# Nanobody design against a Mov34/MPN/PAD-1 family protein

A tryptophan in a loop is the landmark of this site on the Mov34/MPN/PAD-1 family protein from Planctomycetes bacterium Pla163. The binder is a nanobody of 121 residues. Structures and outcomes are computed rather than measured, with each effect read from a comparison of predicted interfaces.

Target sequence: MDNRTVQIEIDPDQLARAIERSAAELPNEACGLLLGTDHGDGRVVVERVEPTRNATREPAADTFEVHPEDFVRLDGLARELGLDVVGVWHSHPDSAAIPSRTDTERAWPGWSYLIVGRAAHSDVHARSWRLDATARFAEERLLAPRGAVAVAS

Starting binder: QVQLQESGGGLVQPGGSLRLSCAASGRISRNALMSWFRQAPGKEREFVAVARWSGGSTFYADSVQGRFTVSRDDAKNTVYLQMNSLKPEDTAVYYCAILEVDSSGRLKLYWGQGTQVTVSS

The predicted pose of the binder on its target:
Amino acid sequence: MDNRTVQIEIDPDQLARAIERSAAELPNEACGLLLGTDHGDGRVVVERVEPTRNATREPAADTFEVHPEDFVRLDGLARELGLDVVGVWHSHPDSAAIPSRTDTERAWPGWSYLIVGRAAHSDVHARSWRLDATARFAEERLLAPRGAVAVAS
Amino acid sequence: QVQLQESGGGLVQPGGSLRLSCAASGRISRNALMSWFRQAPGKEREFVAVARWSGGSTFYADSVQGRFTVSRDDAKNTVYLQMNSLKPEDTAVYYCAILEVDSSGRLKLYWGQGTQVTVSS
């Protein structure tokens, strides 16, 4: 019997926002919020990937805090759009897109954690994670939105 | 689920001190973030300080760094804002806020009612 993996759908243009901000903040961690809908039964749809300020005054490459003013603003925006804050994203400037011990200790159950990392060969890529029932991160399957069809001309 | 009650506001002269309290009722997760915001007349609400409930990390707005200190009393479910060297620019309604899960498991931002701080000679 398969364990059902949570699927997280993010439009590539929205994912690019996190990647672009991550590059702009190097060598420091970048962060932000994910706005969308958690459908419950293993499906999360992210409509907006929004950057925020990192509220660490002297940030190290391994920590982040979403600036509280940006959280308030984006929580309000989510309400206006009929969405929820469904997660957080942050970057690992020097390491893979795998949660650190600090990430695990600070994590909220019920949120998606999108990490923009660099592979050992300087790839930039994103992976998404969620706490399981034992409070350990399990990977979510990152997908493009279902049924999206570009209408030509 | 979470209810917040601020207290400790009042009138004080420039250079004076006040200590604000924010008492929380209900369940507080160890990962909860407790924040202070303020809103002066005619201005948007602005960030003042944040502390993670467990651990000890704190962060302050530039305008209050070195003058304000956040602390907590876990036994009383209370967060404090010690405000020293107060300036007229600190005059505002001060709100506490907490990021915490509701009964459905969703993270929500809960707000207190606010307490007035007035700094004038």

Numbering runs sequentially along each chain and follows no antibody scheme. At the start, the landmark, target W108, touches S29 and N31 of the binder's CDR1 and V101 and L107 of its CDR3. Framework F37 and F47 rest against the target helix bearing P68, E69, F71 and V72, while CDR2 reaches target A55, R57 and E65. Each step makes replacements in the template, meaning the best design so far.

Step 1. R52F/S54V changes CDR2, where R52 forms a salt bridge with target E65 but also lies against the like-charged target R106. S54 has no stable contact. Predicted association is strongly favored over the starting design, and the variant becomes the template. F52 rests on target A55 and E65. Binder L33, W53 and V101 gain contacts with target F71, R106 and W111 respectively, though some contacts with target W108 and R106 fade. Relief of charge repulsion is a plausible reason, but neither replacement is tested alone.

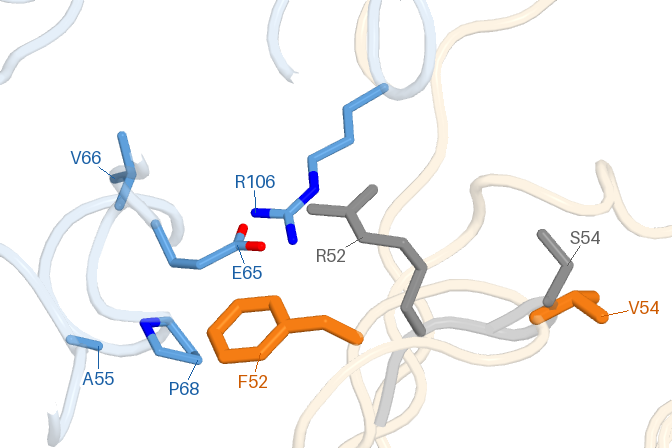
R52F/S54V beside target A55, E65, P68 and R106, with old side chains gray, new ones orange and target residues blue. The close-ups each come from a single predicted structure, whose polar contacts are dashed; the text counts only contacts that most of the models share.

Step 2. S29L/A32V/V101L enlarges two CDR1 residues that graze target W108, along with CDR3's V101, which touches target W108 and W111. The change is predicted to be strongly destabilizing for binding, and the template stays. The variant cannot be placed reliably on the target. Crowding around target W108 is possible, but there are no contacts to confirm it.

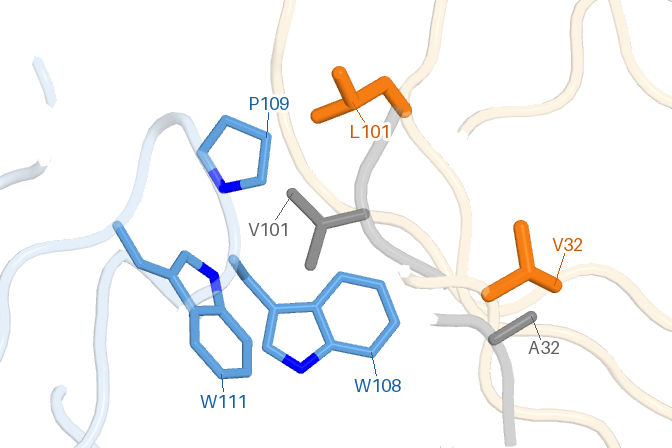
V101L and A32V with target W108, P109 and W111.

Step 3. E100I replaces a CDR3 glutamate that lies against target W108. With it included, the binder is expected to fall far short of the template, so E100 stays. I100 finds no lasting partner, and target W111 loses both its contact with binder V101 and its hydrogen bond to the G105 backbone. New contacts, including a hydrogen bond from binder S57 to target E65, do not compensate. A side chain branched close to the backbone may reshape CDR3.

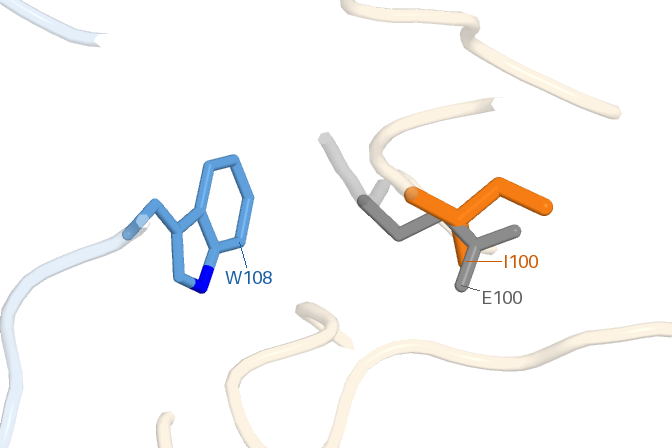
E100I with target W108.

Step 4. L33I/T58I/L107I alters all three CDRs. L33 touches target F71 and W108, T58 brushes target R57, and L107 nestles among target F71, D75, V85 and W111. Compared with the template, the set produces much looser predicted binding and is dropped. I33 and I58 make no stable contact, while I107 keeps target W111 but trades its other partners for W108. Leucine's shape may reach target F71 better, though the individual effects cannot be separated.

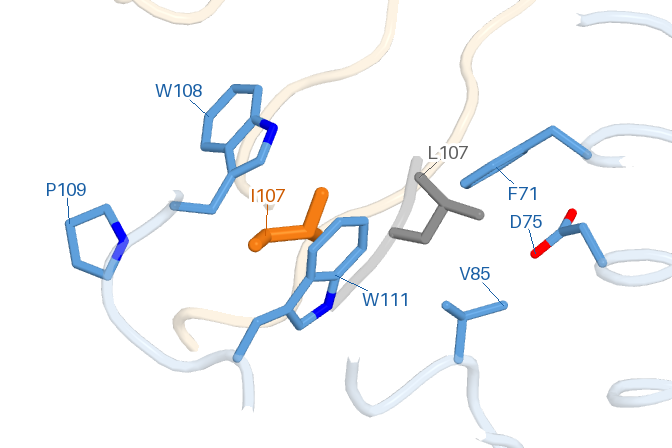
L107I with target F71, D75, V85, W108 and W111.

Step 5. F52L puts an aliphatic side chain in place of the CDR2 ring that covers target A55 and E65. Modelled association is strongly disfavored relative to the template, which keeps F52. L52 still meets E65 but misses A55, and binder L33, V101 and G105 lose contacts with target F71 and W111. The broad ring probably helps seat the whole binder.

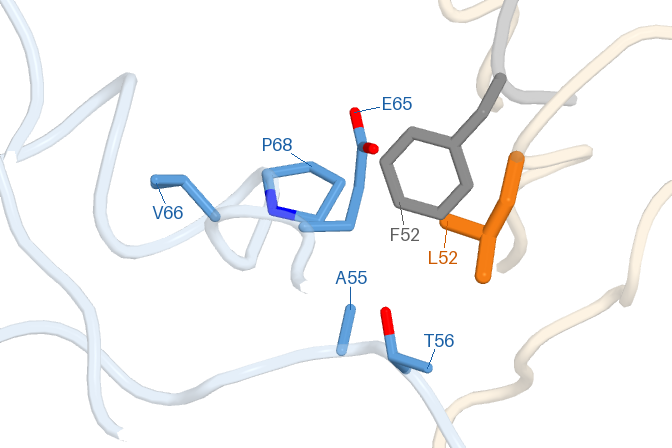
F52L with target A55, T56, E65, V66 and P68.

Step 6. N31M/F52K replaces the same ring together with CDR1's N31, which hydrogen-bonds to the backbone of target A107 and touches W108. The computed verdict is a large destabilization of binding, and neither replacement is kept. No dependable binding pose emerges. Methionine cannot reproduce the amide's hydrogen bond, and lysine returns a positive charge to the vicinity of target R106, so either could contribute.

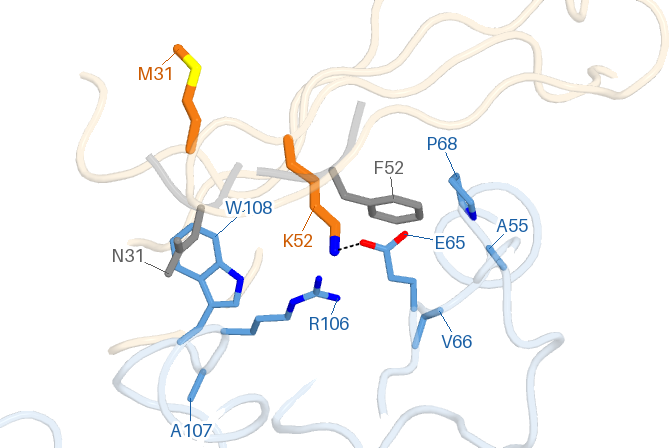
F52K and N31M with target A55, E65, R106, A107 and W108.

Step 7. T58S/F59L trims two CDR2 neighbors: T58 skims target R57, and F59 lies against target A55 and R57. A binder with this pair is expected to underperform the template by a wide margin, so the pair is discarded. S58 has no stable partner, and L59 only grazes target A55, H67 and P68. The contacts of binder L33, V101 and G105 lost in step 5 disappear again, suggesting that reduced CDR2 packing unsettles the other loops.

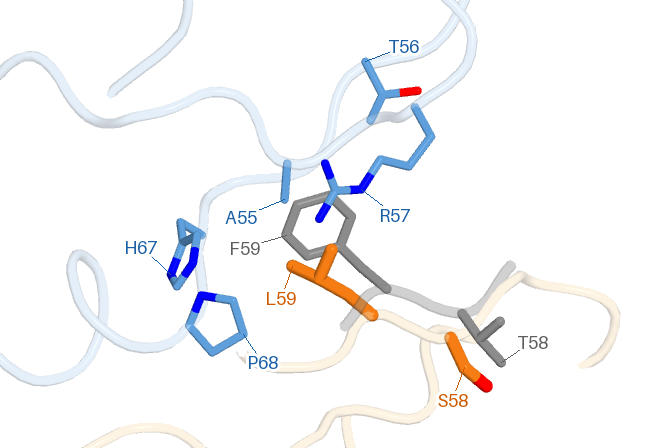
T58S/F59L with target A55, R57, H67 and P68.

Step 8. N31H/L107I/L109P changes the asparagine bonded to target A107, the leucine among target F71, D75, V85 and W111, and a second CDR3 leucine on target V72. The set yields far looser modelled binding than the template and is not kept. H31 touches target R106 and W108 without the hydrogen bond, I107 again shifts toward target W108, and P109 meets target D75 instead of V72. The lost bond, poorer helix packing and proline's backbone constraint are all possible causes.

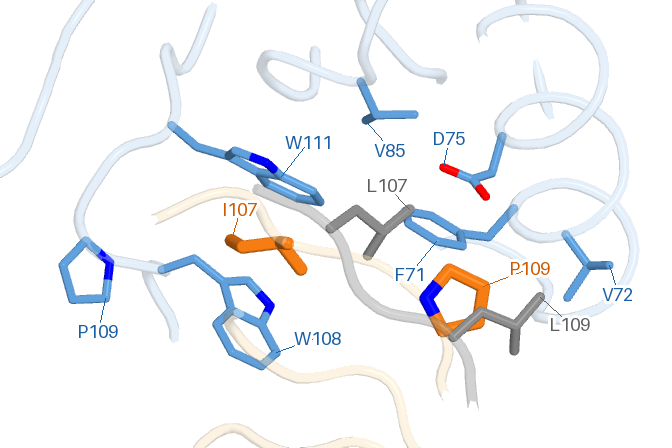
L107I and L109P with target F71, V72, D75, W108 and W111.

Step 9. F52V shrinks the residue that spans target A55 and E65. For this binder, predicted association is heavily disfavored, and the template is unchanged. Its position on the target is uncertain, so no new contacts can be assigned. Together with step 5, the result suggests that hydrophobicity alone is insufficient at binder position 52 and that the ring's reach matters.

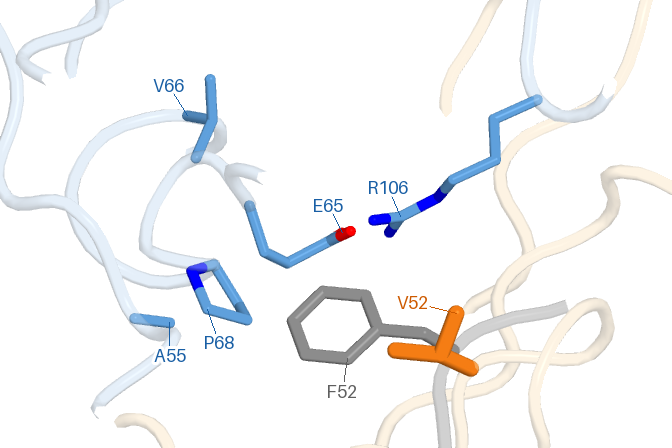
F52V with target A55, E65, V66, P68 and R106.

Step 10. N31G/V101F removes the CDR1 side chain that engages target A107 and W108, and enlarges the CDR3 valine touching target W108 and W111. The pair is computed to destabilize binding severely and is dropped. The complex has no trustworthy arrangement. Glycine may loosen CDR1, or phenylalanine may be too bulky beside the tryptophans, but both ideas are conjecture.

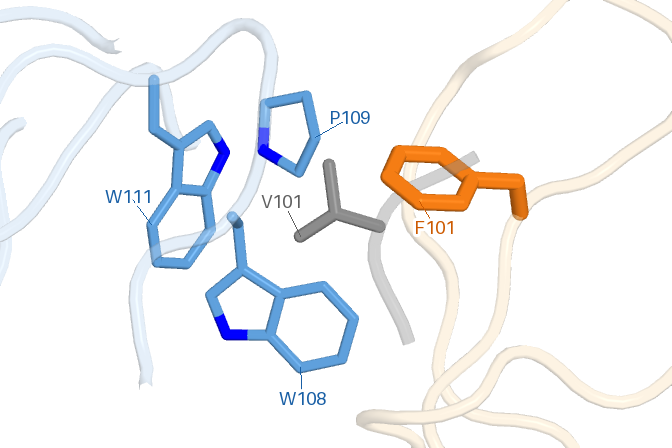
V101F, with the variant laid onto the earlier design's pose, beside target W108, P109 and W111.

Step 11. N31S/A32W/L99W shortens the asparagine bonded to target A107 and puts tryptophans at A32, which brushes target W108, and CDR3's L99, which touches target F71. With these included, the binder is predicted to trail the template badly, and none is carried forward. The pose is too uncertain to explain the loss, although the added rings may simply not fit.

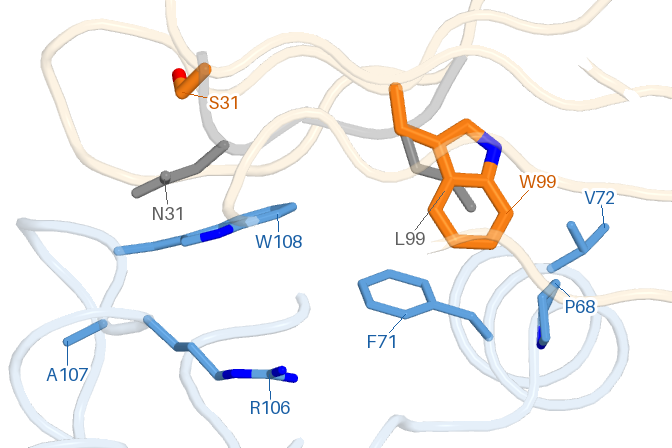
N31S and L99W with target P68, F71, V72, A107 and W108.

Step 12. L33Y replaces the CDR1 leucine that touches target F71 and W108. Compared with the template, it produces tighter predicted binding, and this variant becomes the template. Y33 keeps both contacts and adds hydrogen bonds to target E65 and the backbone of V66. The likely reason is that the ring preserves hydrophobic packing while the hydroxyl reaches polar groups that leucine cannot use.

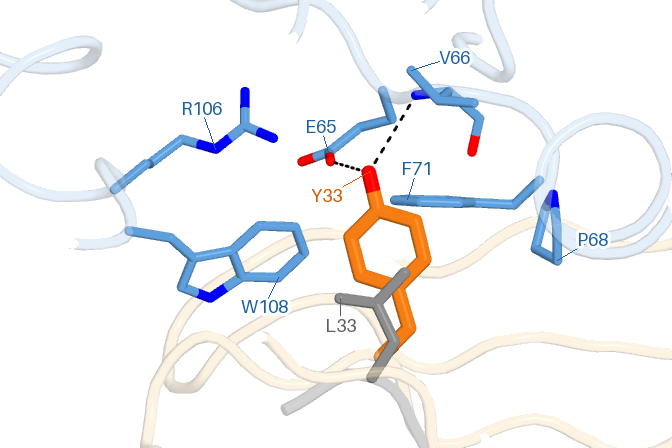
L33Y with target E65, V66, F71 and W108.

Step 13. N31L/G55D/R106K replaces N31, still engaged with target A107 and W108, CDR2's G55, which has no stable contact, and the binder's own R106 in CDR3, salt-bridged to target D84. Predicted association is strongly disfavored relative to the template, which stays. K106 keeps the bridge, but L31 and D55 find no lasting partner. Binder R30 and A32 now meet target W108, while Y33 loses that contact and its hydrogen bond to target E65. A rearranged CDR1 may account for the loss.

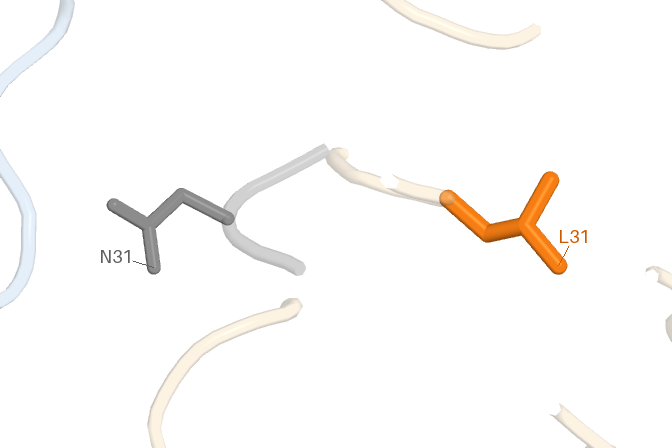
N31L, with the old binder laid onto the new pose and no target residue close enough to be drawn.

Step 14. R106K alone changes the binder arginine paired with target D84. The predicted effect on binding is about neutral, and the template keeps arginine. Lysine preserves the salt bridge, so either positive side chain seems adequate. Binder Y60, D62 and Q65 gain polar contacts with target R57, without a net benefit. This replacement by itself therefore does not explain step 13.

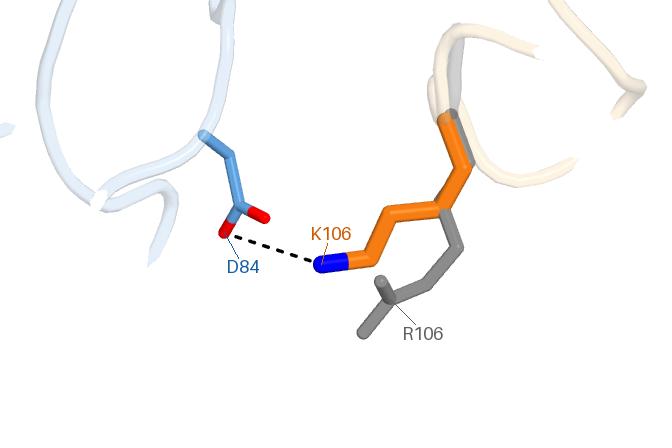
Binder R106K with target D84.

Step 15. N31L/G55D/L99I again replaces the asparagine bonded to target A107 and the non-contacting glycine, this time with the CDR3 leucine on target F71. With all three included, the binder is expected to outbind the template, and it takes over that role. L31 now rests against target R106 and W108, I99 reaches target P68 as well as F71, and D55 still has no stable partner. Binder L109 gains target D75, while Y33 gives up target W108. The contrast with step 13 suggests that fuller helix packing by I99 may help L31 settle, but L99I is never tested alone.

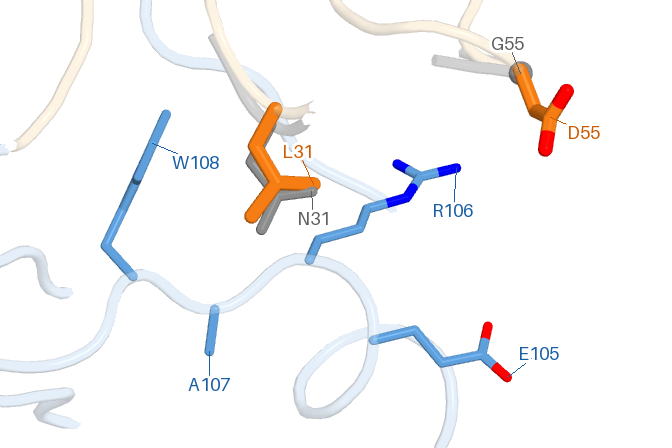
N31L and G55D with target E105, R106, A107 and W108.

Step 16. S29N/F52Y changes a CDR1 serine touching target W108 and adds a hydroxyl to the ring on target A55 and E65. The pair produces looser computed binding than the template and is not kept. N29 retains target W108. Y52 stays on target E65 but exchanges packing against A55 for a hydrogen bond to its backbone. Target R106 gains a salt bridge with binder D55 and loses contact with binder W53. The new polar interactions may not repay the lost packing and the cost of shedding water, though either replacement could be responsible.

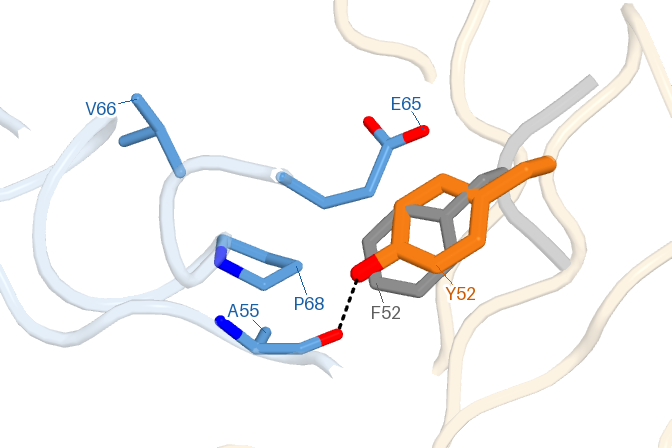
F52Y with target A55, E65, V66 and P68.

The best design overall is the template from step 15. It carries N31L/L33Y/R52F/S54V/G55D/L99I, has a confidently modelled interface, and is predicted to bind far better than the starting design.

Final binder: QVQLQESGGGLVQPGGSLRLSCAASGRISRLAYMSWFRQAPGKEREFVAVAFWVDGSTFYADSVQGRFTVSRDDAKNTVYLQMNSLKPEDTAVYYCAIIEVDSSGRLKLYWGQGTQVTVSS

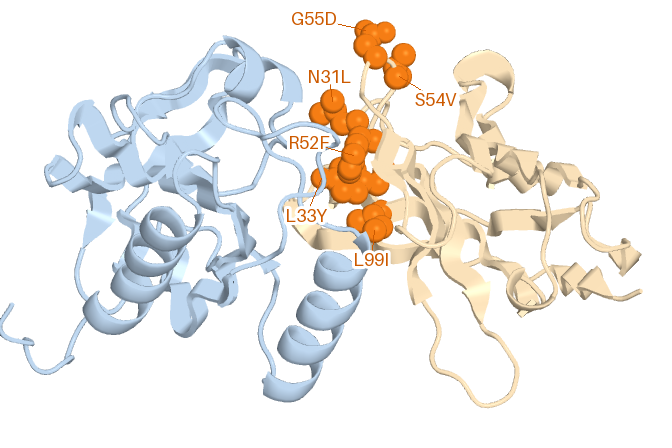
The whole final complex, with the target pale blue, the binder pale orange and side chains that differ from the start as orange spheres.

The predictions favor aromatic residues around target A55 and E65: phenylalanine at binder positions 52 and 59, tryptophan at 53, and a tyrosine at 33 that both touches target F71 and hydrogen-bonds to E65 and V66. Over the target helix from P68 to D75, they favor a hydrophobic surface made of binder F37, F47, V50, I99, L107, L109 and W111. Target W108 and W111 are met by binder S29, E100, a compact V101 and the G105 backbone. Binder position 31 suits a hydrogen-bonding asparagine, or leucine in the company of D55 and I99, and binder position 106 can be arginine or lysine opposite target D84.

The predictions argue most directly against smaller aliphatic residues at binder position 52 and isoleucine at 100. On the weaker evidence of combined replacements, they also discourage a positive charge or tyrosine at 52, leucine at 59, isoleucine at 33 or 107, proline at 109, and added bulk at 32, 99 or 101.